Engineer: The target is an archaeal PepSY domain-containing protein: MEAEEALDKAIEFLEKRAGYYFHRLESISLKEGVWIIRFDVGIFAKEVVEVRIDDKTGRVIGFGKISRGA

The starting antibody Fv, with chains H: and L: each numbered sequentially, is: VH: QVKLVQSGAEVKKPGASVKVSCKASGYGFNKYEFAWVRQAPGQGLEWIGEIIPRFGIINYAQKFQGRATMTADTSTSTVYMELSSLRSEDTAVYYCARSKIGLGFYTVWGQGTTVTVSS VL: DIQMTQSPSSLSASVGDRVTITCQASQDIYGNLNWYQQKPGKAPKLLIYYTSFLLSGVPSRFSGSGSGTDYTFTISSLQPEDIATYYCQQPSSNSSTFGGGTKVEIK

Backbone model:
């Protein structure tokens, strides 16, 4: 899938499933068939989350917080 | 099919203010951030600032802090940029541009508004 | 504000030539750098975002690379329709900046 489509799916997941309405792109990469996309979702303090999307299916296959104090 | 339609050309005297509008077509106005970028004749692109209407977030480039004012009207899907204390150096084409919130790359641009500041 | 130094300011090349444009940031921008094309009398058009991802519909002869402070835009085989001015941009929620532009001409 294209990077643009992966970004759209990740943003949709953040807003509709994870409840993060504010998000700022931190990084995007494709590693071994998996899109790894990180967002800052914090309004007051930085809070980075990662969304993992399968390149073939377009499904979100992982989600979690990365670190706050880095 | 998404369009950003800007207000018409303006001619102003030094010391005046100008307010440029940018109307977004289509649904989902609150899913986007909007930027203002200007280009003086024969010169490069200069970012003025951005507004994220959904969250009420506004950021200005340091050069324009105190002179630029950005606002949005969600009911009309319109963003505005007002520049005060105009000088001849403010003569430029003023563009609005749109990005999905948080991405910072502008996939849709307005047609530009020419502002001429002359005595 | 982050300063973006783009070079060269202009270049001439023949159809089929490889064209390379560089941007240098005054500090690390962590890959967050975009490239735009602007033809005379028109608004800029996004080509590349986040260093190297082509926007849908952009020809594959365009590419981007780089890291840290140093970024490169390449046209692998210059075509007549690529006559334009090209700009890099670092996006920041506090202050985005564009490079000075590179005017590309066919000789």

Analyst: All structures and effects on binding here come from computer predictions, not measurements.

Engineer: What does H:Leu103Glu do in CDR-H3?

Analyst: It is predicted to diminish binding. The leucine rests against the target's Ile11 and Leu25. The mutant cannot be placed reliably, but burying a charge among those hydrophobic side chains would probably be costly.

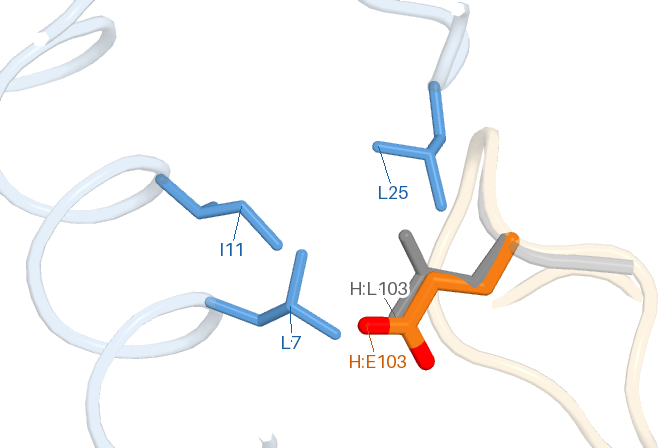
H:Leu103Glu overlaid on the earlier pose, with the old side chain gray, the new one orange, and target Leu7, Ile11 and Leu25 blue. Throughout, dashed lines are the polar contacts of just the one model drawn; the description keeps to bonds found in a majority of the models.

Engineer: And L:Leu55Arg, in CDR-L2?

Analyst: This mutation is predicted to boost binding and is carried forward. Both side chains only graze target Glu4, though arginine may benefit from its opposite charge. Elsewhere, the backbones of H:Ile101 and L:Ser93 gain hydrogen bonds to target His23 and Arg24, respectively.

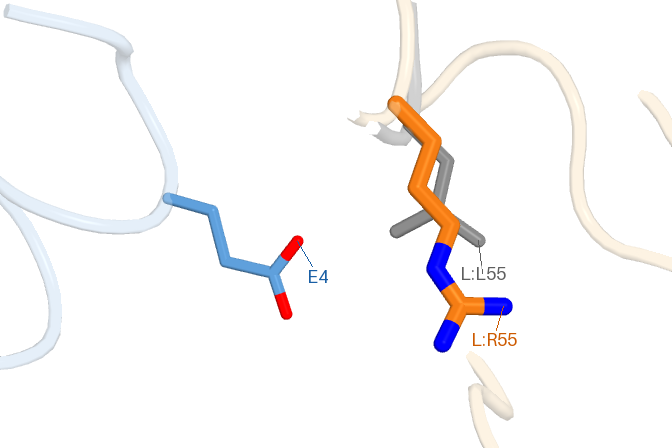
L:Leu55Arg beside target Glu4.

Engineer: What about L:Phe53Ile in the same loop?

Analyst: Predicted binding diminishes sharply. The phenylalanine lies against target Ala3, Ile28 and Trp35. The mutant's pose is uncertain, but a smaller, branched side chain may not cover that patch as a flat ring does.

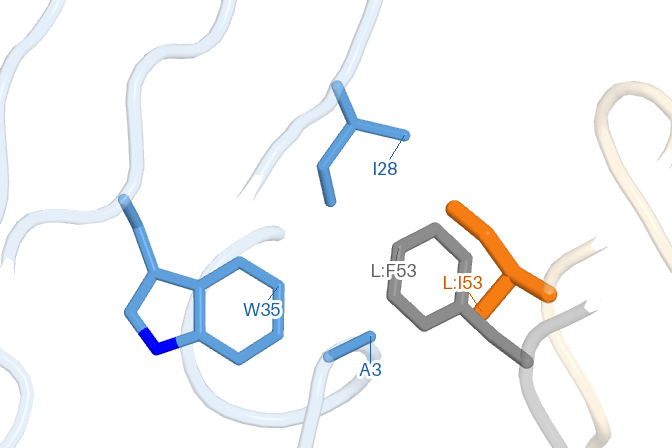
L:Phe53Ile with target Ala3, Ile28 and Trp35.

Engineer: How does H:Leu103Thr fare?

Analyst: It is predicted to diminish binding. In the best design so far, the leucine touches target Leu7, Ile11 and Leu25, while threonine reaches only Leu7. Like the glutamate result, this suggests a need for hydrophobic bulk.

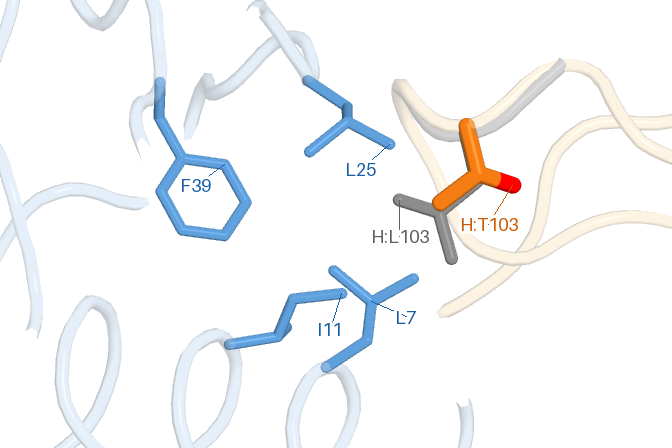
H:Leu103Thr among target Leu7, Ile11, Leu25 and Phe39.

Engineer: What happens with L:Tyr50Val, in CDR-L2?

Analyst: Predicted binding is about unchanged, and tyrosine stays. Valine gives up contact with target Ser27 and a hydrogen bond to the Glu26 backbone, but still meets Ile28, which may be enough for a nonpolar side chain.

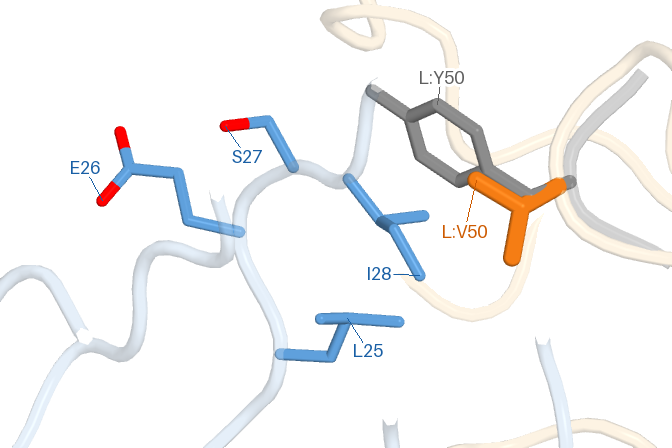
L:Tyr50Val along target Leu25, Glu26, Ser27 and Ile28.

Engineer: And L:Arg55Thr?

Analyst: Threonine is predicted to diminish binding. It makes no lasting target contact where arginine brushed Glu4, perhaps because it is short and uncharged. L:Tyr49 also stops packing against target Glu4, and L:Ser93 loses its hydrogen bond.

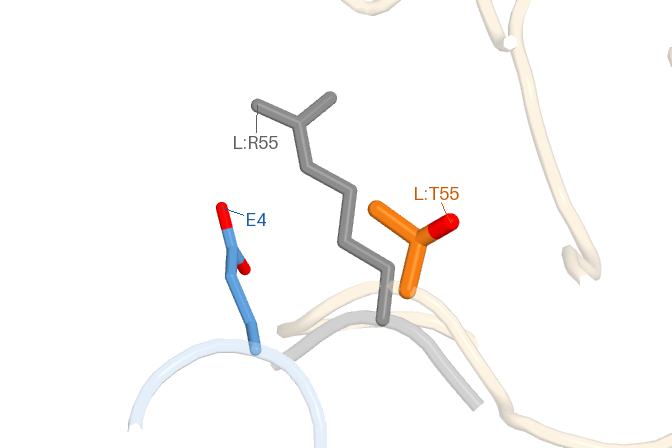
L:Arg55Thr near target Glu4.

Engineer: What does H:Gly102Lys do in CDR-H3?

Analyst: The prediction is diminished binding. Glycine forms a backbone-to-backbone hydrogen bond with Leu25 on a target strand. Lysine instead lies against target Phe22, His23 and Arg24, and the hydrogen bonds from H:Ile101 and L:Ser93 disappear too. A side chain here may disturb the loop's close fit.

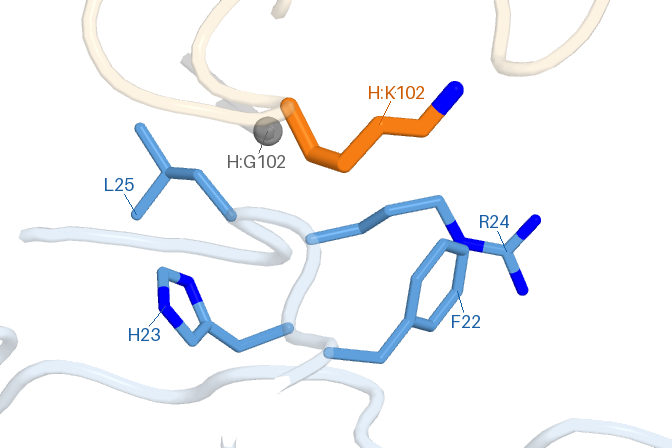
H:Gly102Lys with target Phe22, His23, Arg24 and Leu25.

Engineer: How about H:Phe55Val/H:Ile101Phe, in CDR-H2 and CDR-H3?

Analyst: The pair is predicted to boost binding greatly, giving the best design so far. H:Val55 only skims target Tyr21 and Phe22, where the old ring packed. H:Phe101 keeps the backbone hydrogen bond and adds packing against target Phe22 and His23, while H:Arg54 gains a hydrogen bond to the target's Tyr21 backbone. A ring may serve this aromatic loop better from its new position, but neither mutation can be credited alone.

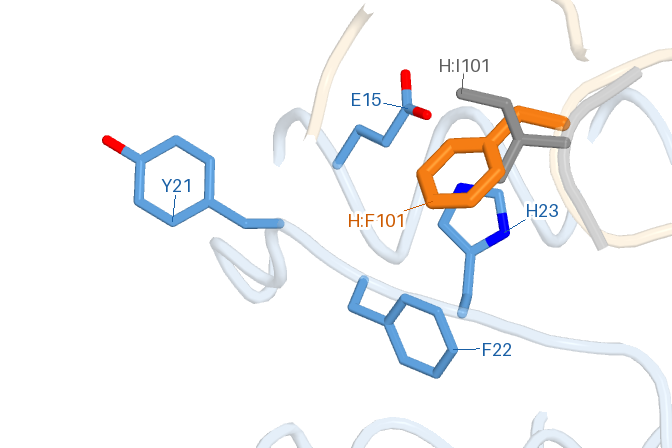
H:Ile101Phe with target Glu15, Tyr21, Phe22 and His23.

Engineer: And H:Glu33Arg/H:Arg54Ser, in CDR-H1 and CDR-H2?

Analyst: Together they are predicted to diminish binding greatly. H:Glu33 lightly touched target Arg24 and H:Arg54 bonded to the Tyr21 backbone, whereas neither replacement holds a contact. The salt bridge from H:Glu50 to target Arg24 also goes. Positive charge near Arg24 could be responsible, but the two effects cannot be separated.

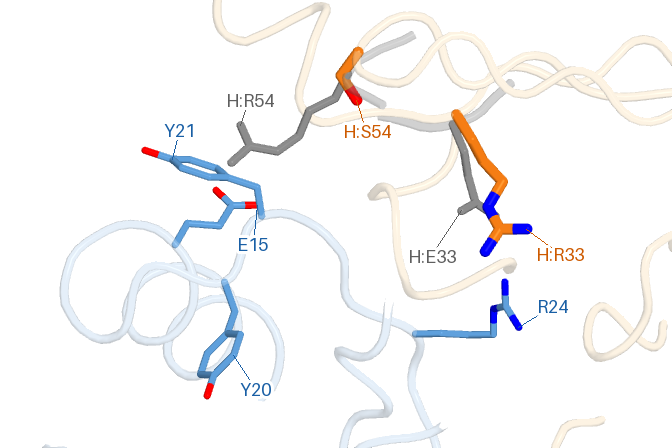
H:Glu33Arg/H:Arg54Ser with target Glu15, Tyr20, Tyr21 and Arg24.

Engineer: What comes of L:Arg55Asn?

Analyst: It is predicted to diminish binding. In the best design so far, the arginine now forms a salt bridge with target Glu4, which neutral asparagine cannot replace. H:Lys100 picks up a bridge to Glu4, apparently without making up the loss.

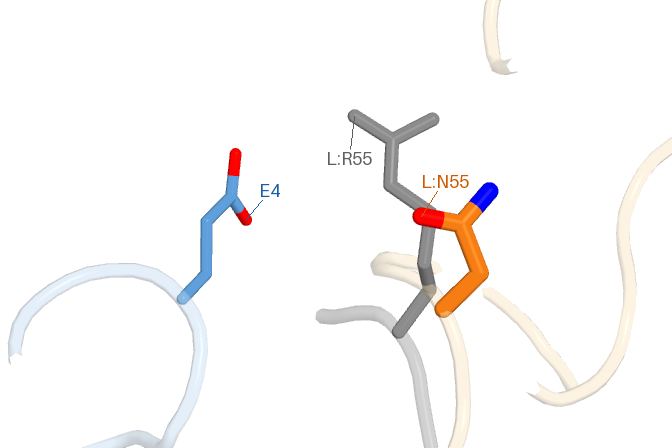
L:Arg55Asn near target Glu4.

Engineer: And L:Tyr50His?

Analyst: Predicted binding diminishes. Histidine still touches target Ser27 and Ile28, while the hydrogen bond to the Glu26 backbone passes to L:Asn32. Valine lost that bond without a penalty, so the contacts don't explain this result.

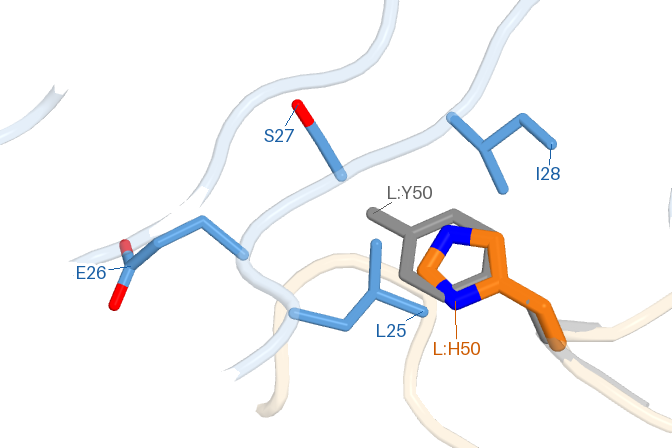
L:Tyr50His along target Leu25, Glu26, Ser27 and Ile28.

Engineer: How does H:Phe101Arg compare?

Analyst: It leaves predicted binding roughly level, so phenylalanine remains. Arginine keeps the backbone bond to target His23 and trades ring packing for a salt bridge to Glu15 and a hydrogen bond to the Tyr21 backbone. These polar contacts seem to compensate.

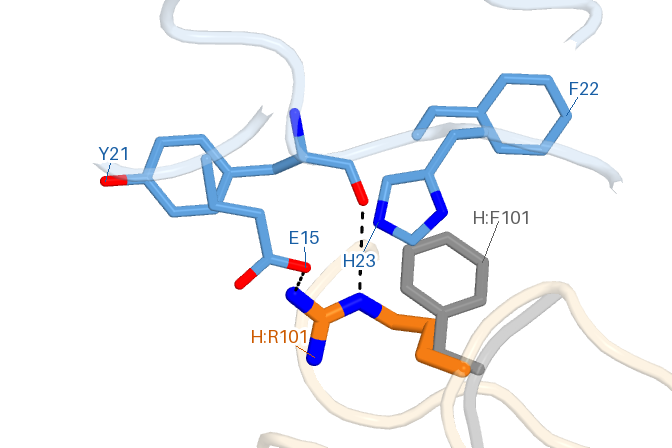
H:Phe101Arg with target Glu15, Tyr21, Phe22 and His23.

Engineer: What about L:Arg55Asp?

Analyst: Aspartate is predicted to diminish binding. The salt bridge to target Glu4 gives way to two neighboring negative charges. With leucine, threonine and asparagine also trailing arginine, a long, positive side chain appears to suit this spot.

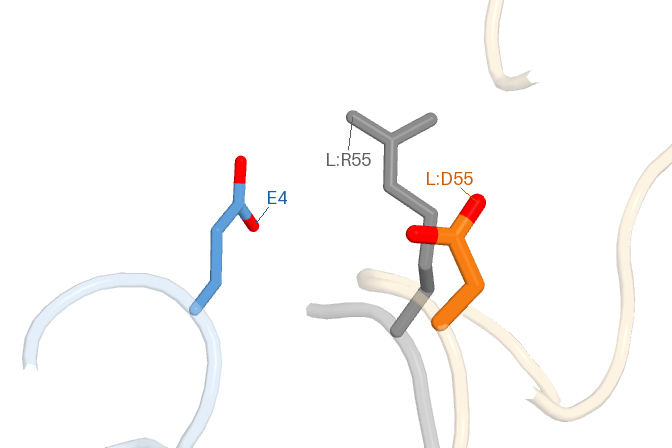
L:Arg55Asp beside target Glu4.

Engineer: And H:Phe101Ser?

Analyst: Binding is predicted to diminish. The backbone bond to target His23 survives, but packing against Phe22 and His23 is lost. Unlike arginine, serine is probably too small to offer much in exchange.

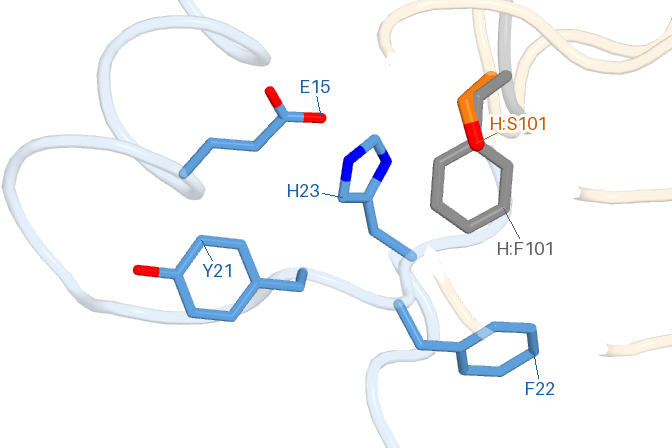
H:Phe101Ser with target Glu15, Tyr21, Phe22 and His23.

Engineer: What does the framework mutation L:Tyr49Arg do?

Analyst: It is predicted to diminish binding severely. Tyrosine sits against Ala3 and Glu4 of the target helix and hydrogen-bonds to the Glu4 backbone. Arginine hardly touches either, suggesting that complementary charge cannot replace the ring's fit.

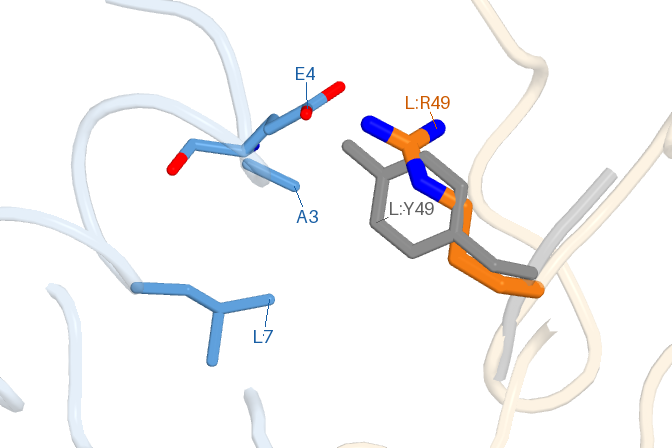
L:Tyr49Arg with target Ala3, Glu4 and Leu7.

Engineer: How about H:Lys100Arg, in CDR-H3?

Analyst: That is predicted to boost binding, and it is kept. Lysine formed a salt bridge with target Asp8, whereas arginine bridges both Asp8 and Glu15 and leans on Ile11. Its broad guanidinium group probably helps it span this acidic helix face.

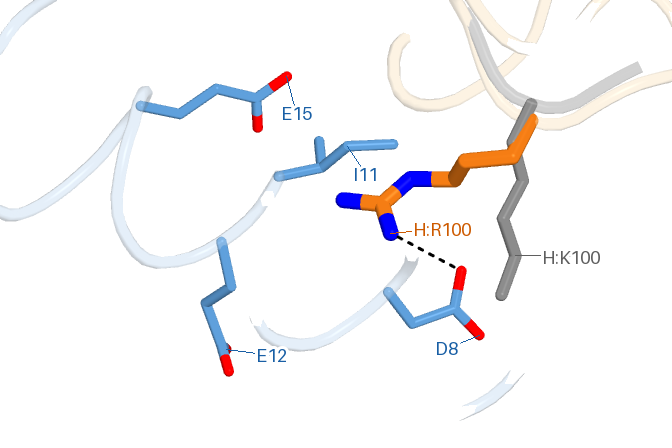
H:Lys100Arg with target Asp8, Ile11, Glu12 and Glu15.

Engineer: And H:Val55Leu/H:Gly104Arg, in CDR-H2 and CDR-H3?

Analyst: This combination is predicted to diminish binding. Leucine reaches target Phe22 as well as Tyr21. Where glycine had no stable contact, arginine presses against the target's likewise positive Arg24, and H:Phe101 and L:Ser93 lose their backbone hydrogen bonds. Repulsion or loop distortion may outweigh the added packing, though neither mutation is tested alone.

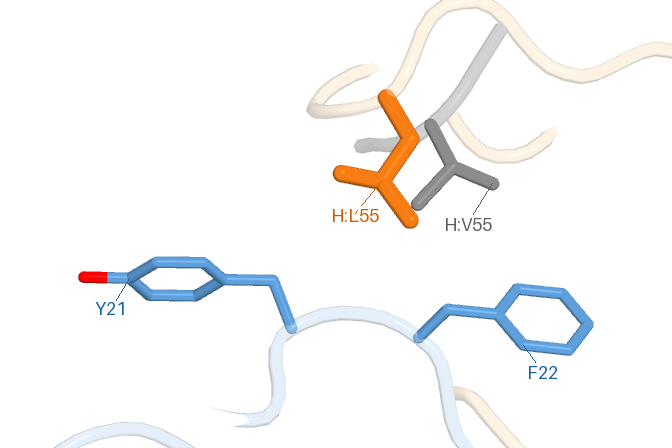
H:Val55Leu beside target Tyr21 and Phe22.

Engineer: What happens with L:Gly31Asn, in CDR-L1?

Analyst: Predicted binding holds about steady, and glycine stays. Neither residue makes a persistent target contact, which probably explains the indifference.

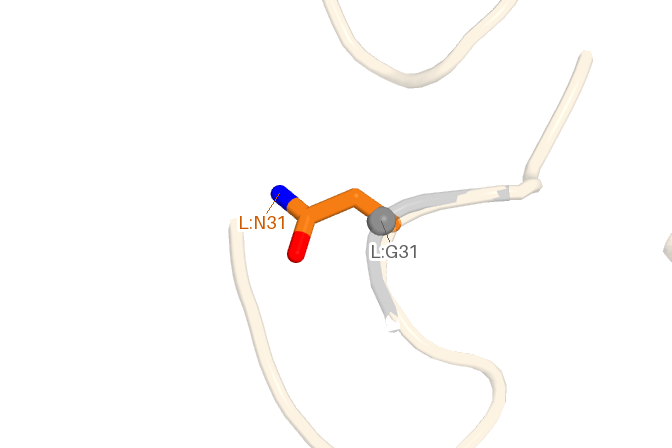
L:Gly31Asn, with no target residue close enough to draw.

Engineer: Which design is best overall?

Analyst: The one carrying H:Phe55Val/H:Lys100Arg/H:Ile101Phe/L:Leu55Arg, which has a confidently modelled interface and is predicted to bind far better than the start: VH: QVKLVQSGAEVKKPGASVKVSCKASGYGFNKYEFAWVRQAPGQGLEWIGEIIPRVGIINYAQKFQGRATMTADTSTSTVYMELSSLRSEDTAVYYCARSRFGLGFYTVWGQGTTVTVSS VL: DIQMTQSPSSLSASVGDRVTITCQASQDIYGNLNWYQQKPGKAPKLLIYYTSFLRSGVPSRFSGSGSGTDYTFTISSLQPEDIATYYCQQPSSNSSTFGGGTKVEIK

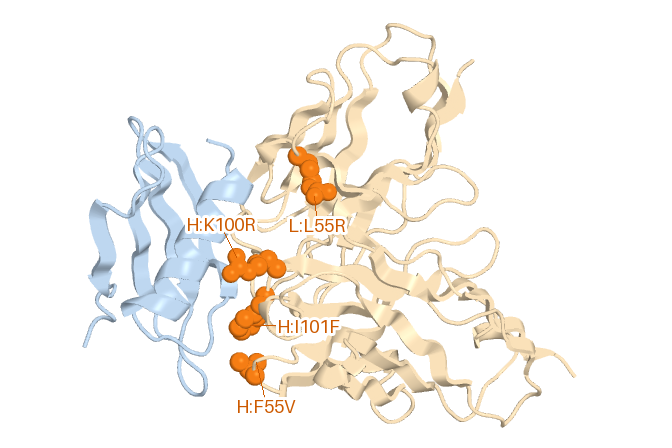
The final complex, with the target pale blue, the binder pale orange and the changed side chains as orange spheres.

Engineer: So what does this target want from a binder?

Analyst: The predictions favor arginines facing the acidic helix: H:Arg100 for target Asp8 and Glu15, and L:Arg55 for Glu4. They favor hydrophobic H:Leu103 against target Leu7, Ile11 and Leu25, and the aromatic rings of L:Tyr49 and L:Phe53 around Ala3. Beside the target's Tyr21 to His23 loop, H:101 does well with phenylalanine or arginine, while H:Gly102 pairs with the adjoining strand's backbone. L:50 accepts tyrosine or valine more readily than histidine.

They disfavor short or polar replacements for H:Leu103, serine at H:101, bulk at H:102, an acid facing target Glu4, and losing the ring at L:49 or L:53. More tentatively, since the evidence comes from paired mutations, they favor keeping H:Arg54 and avoiding added positive charge near target Arg24.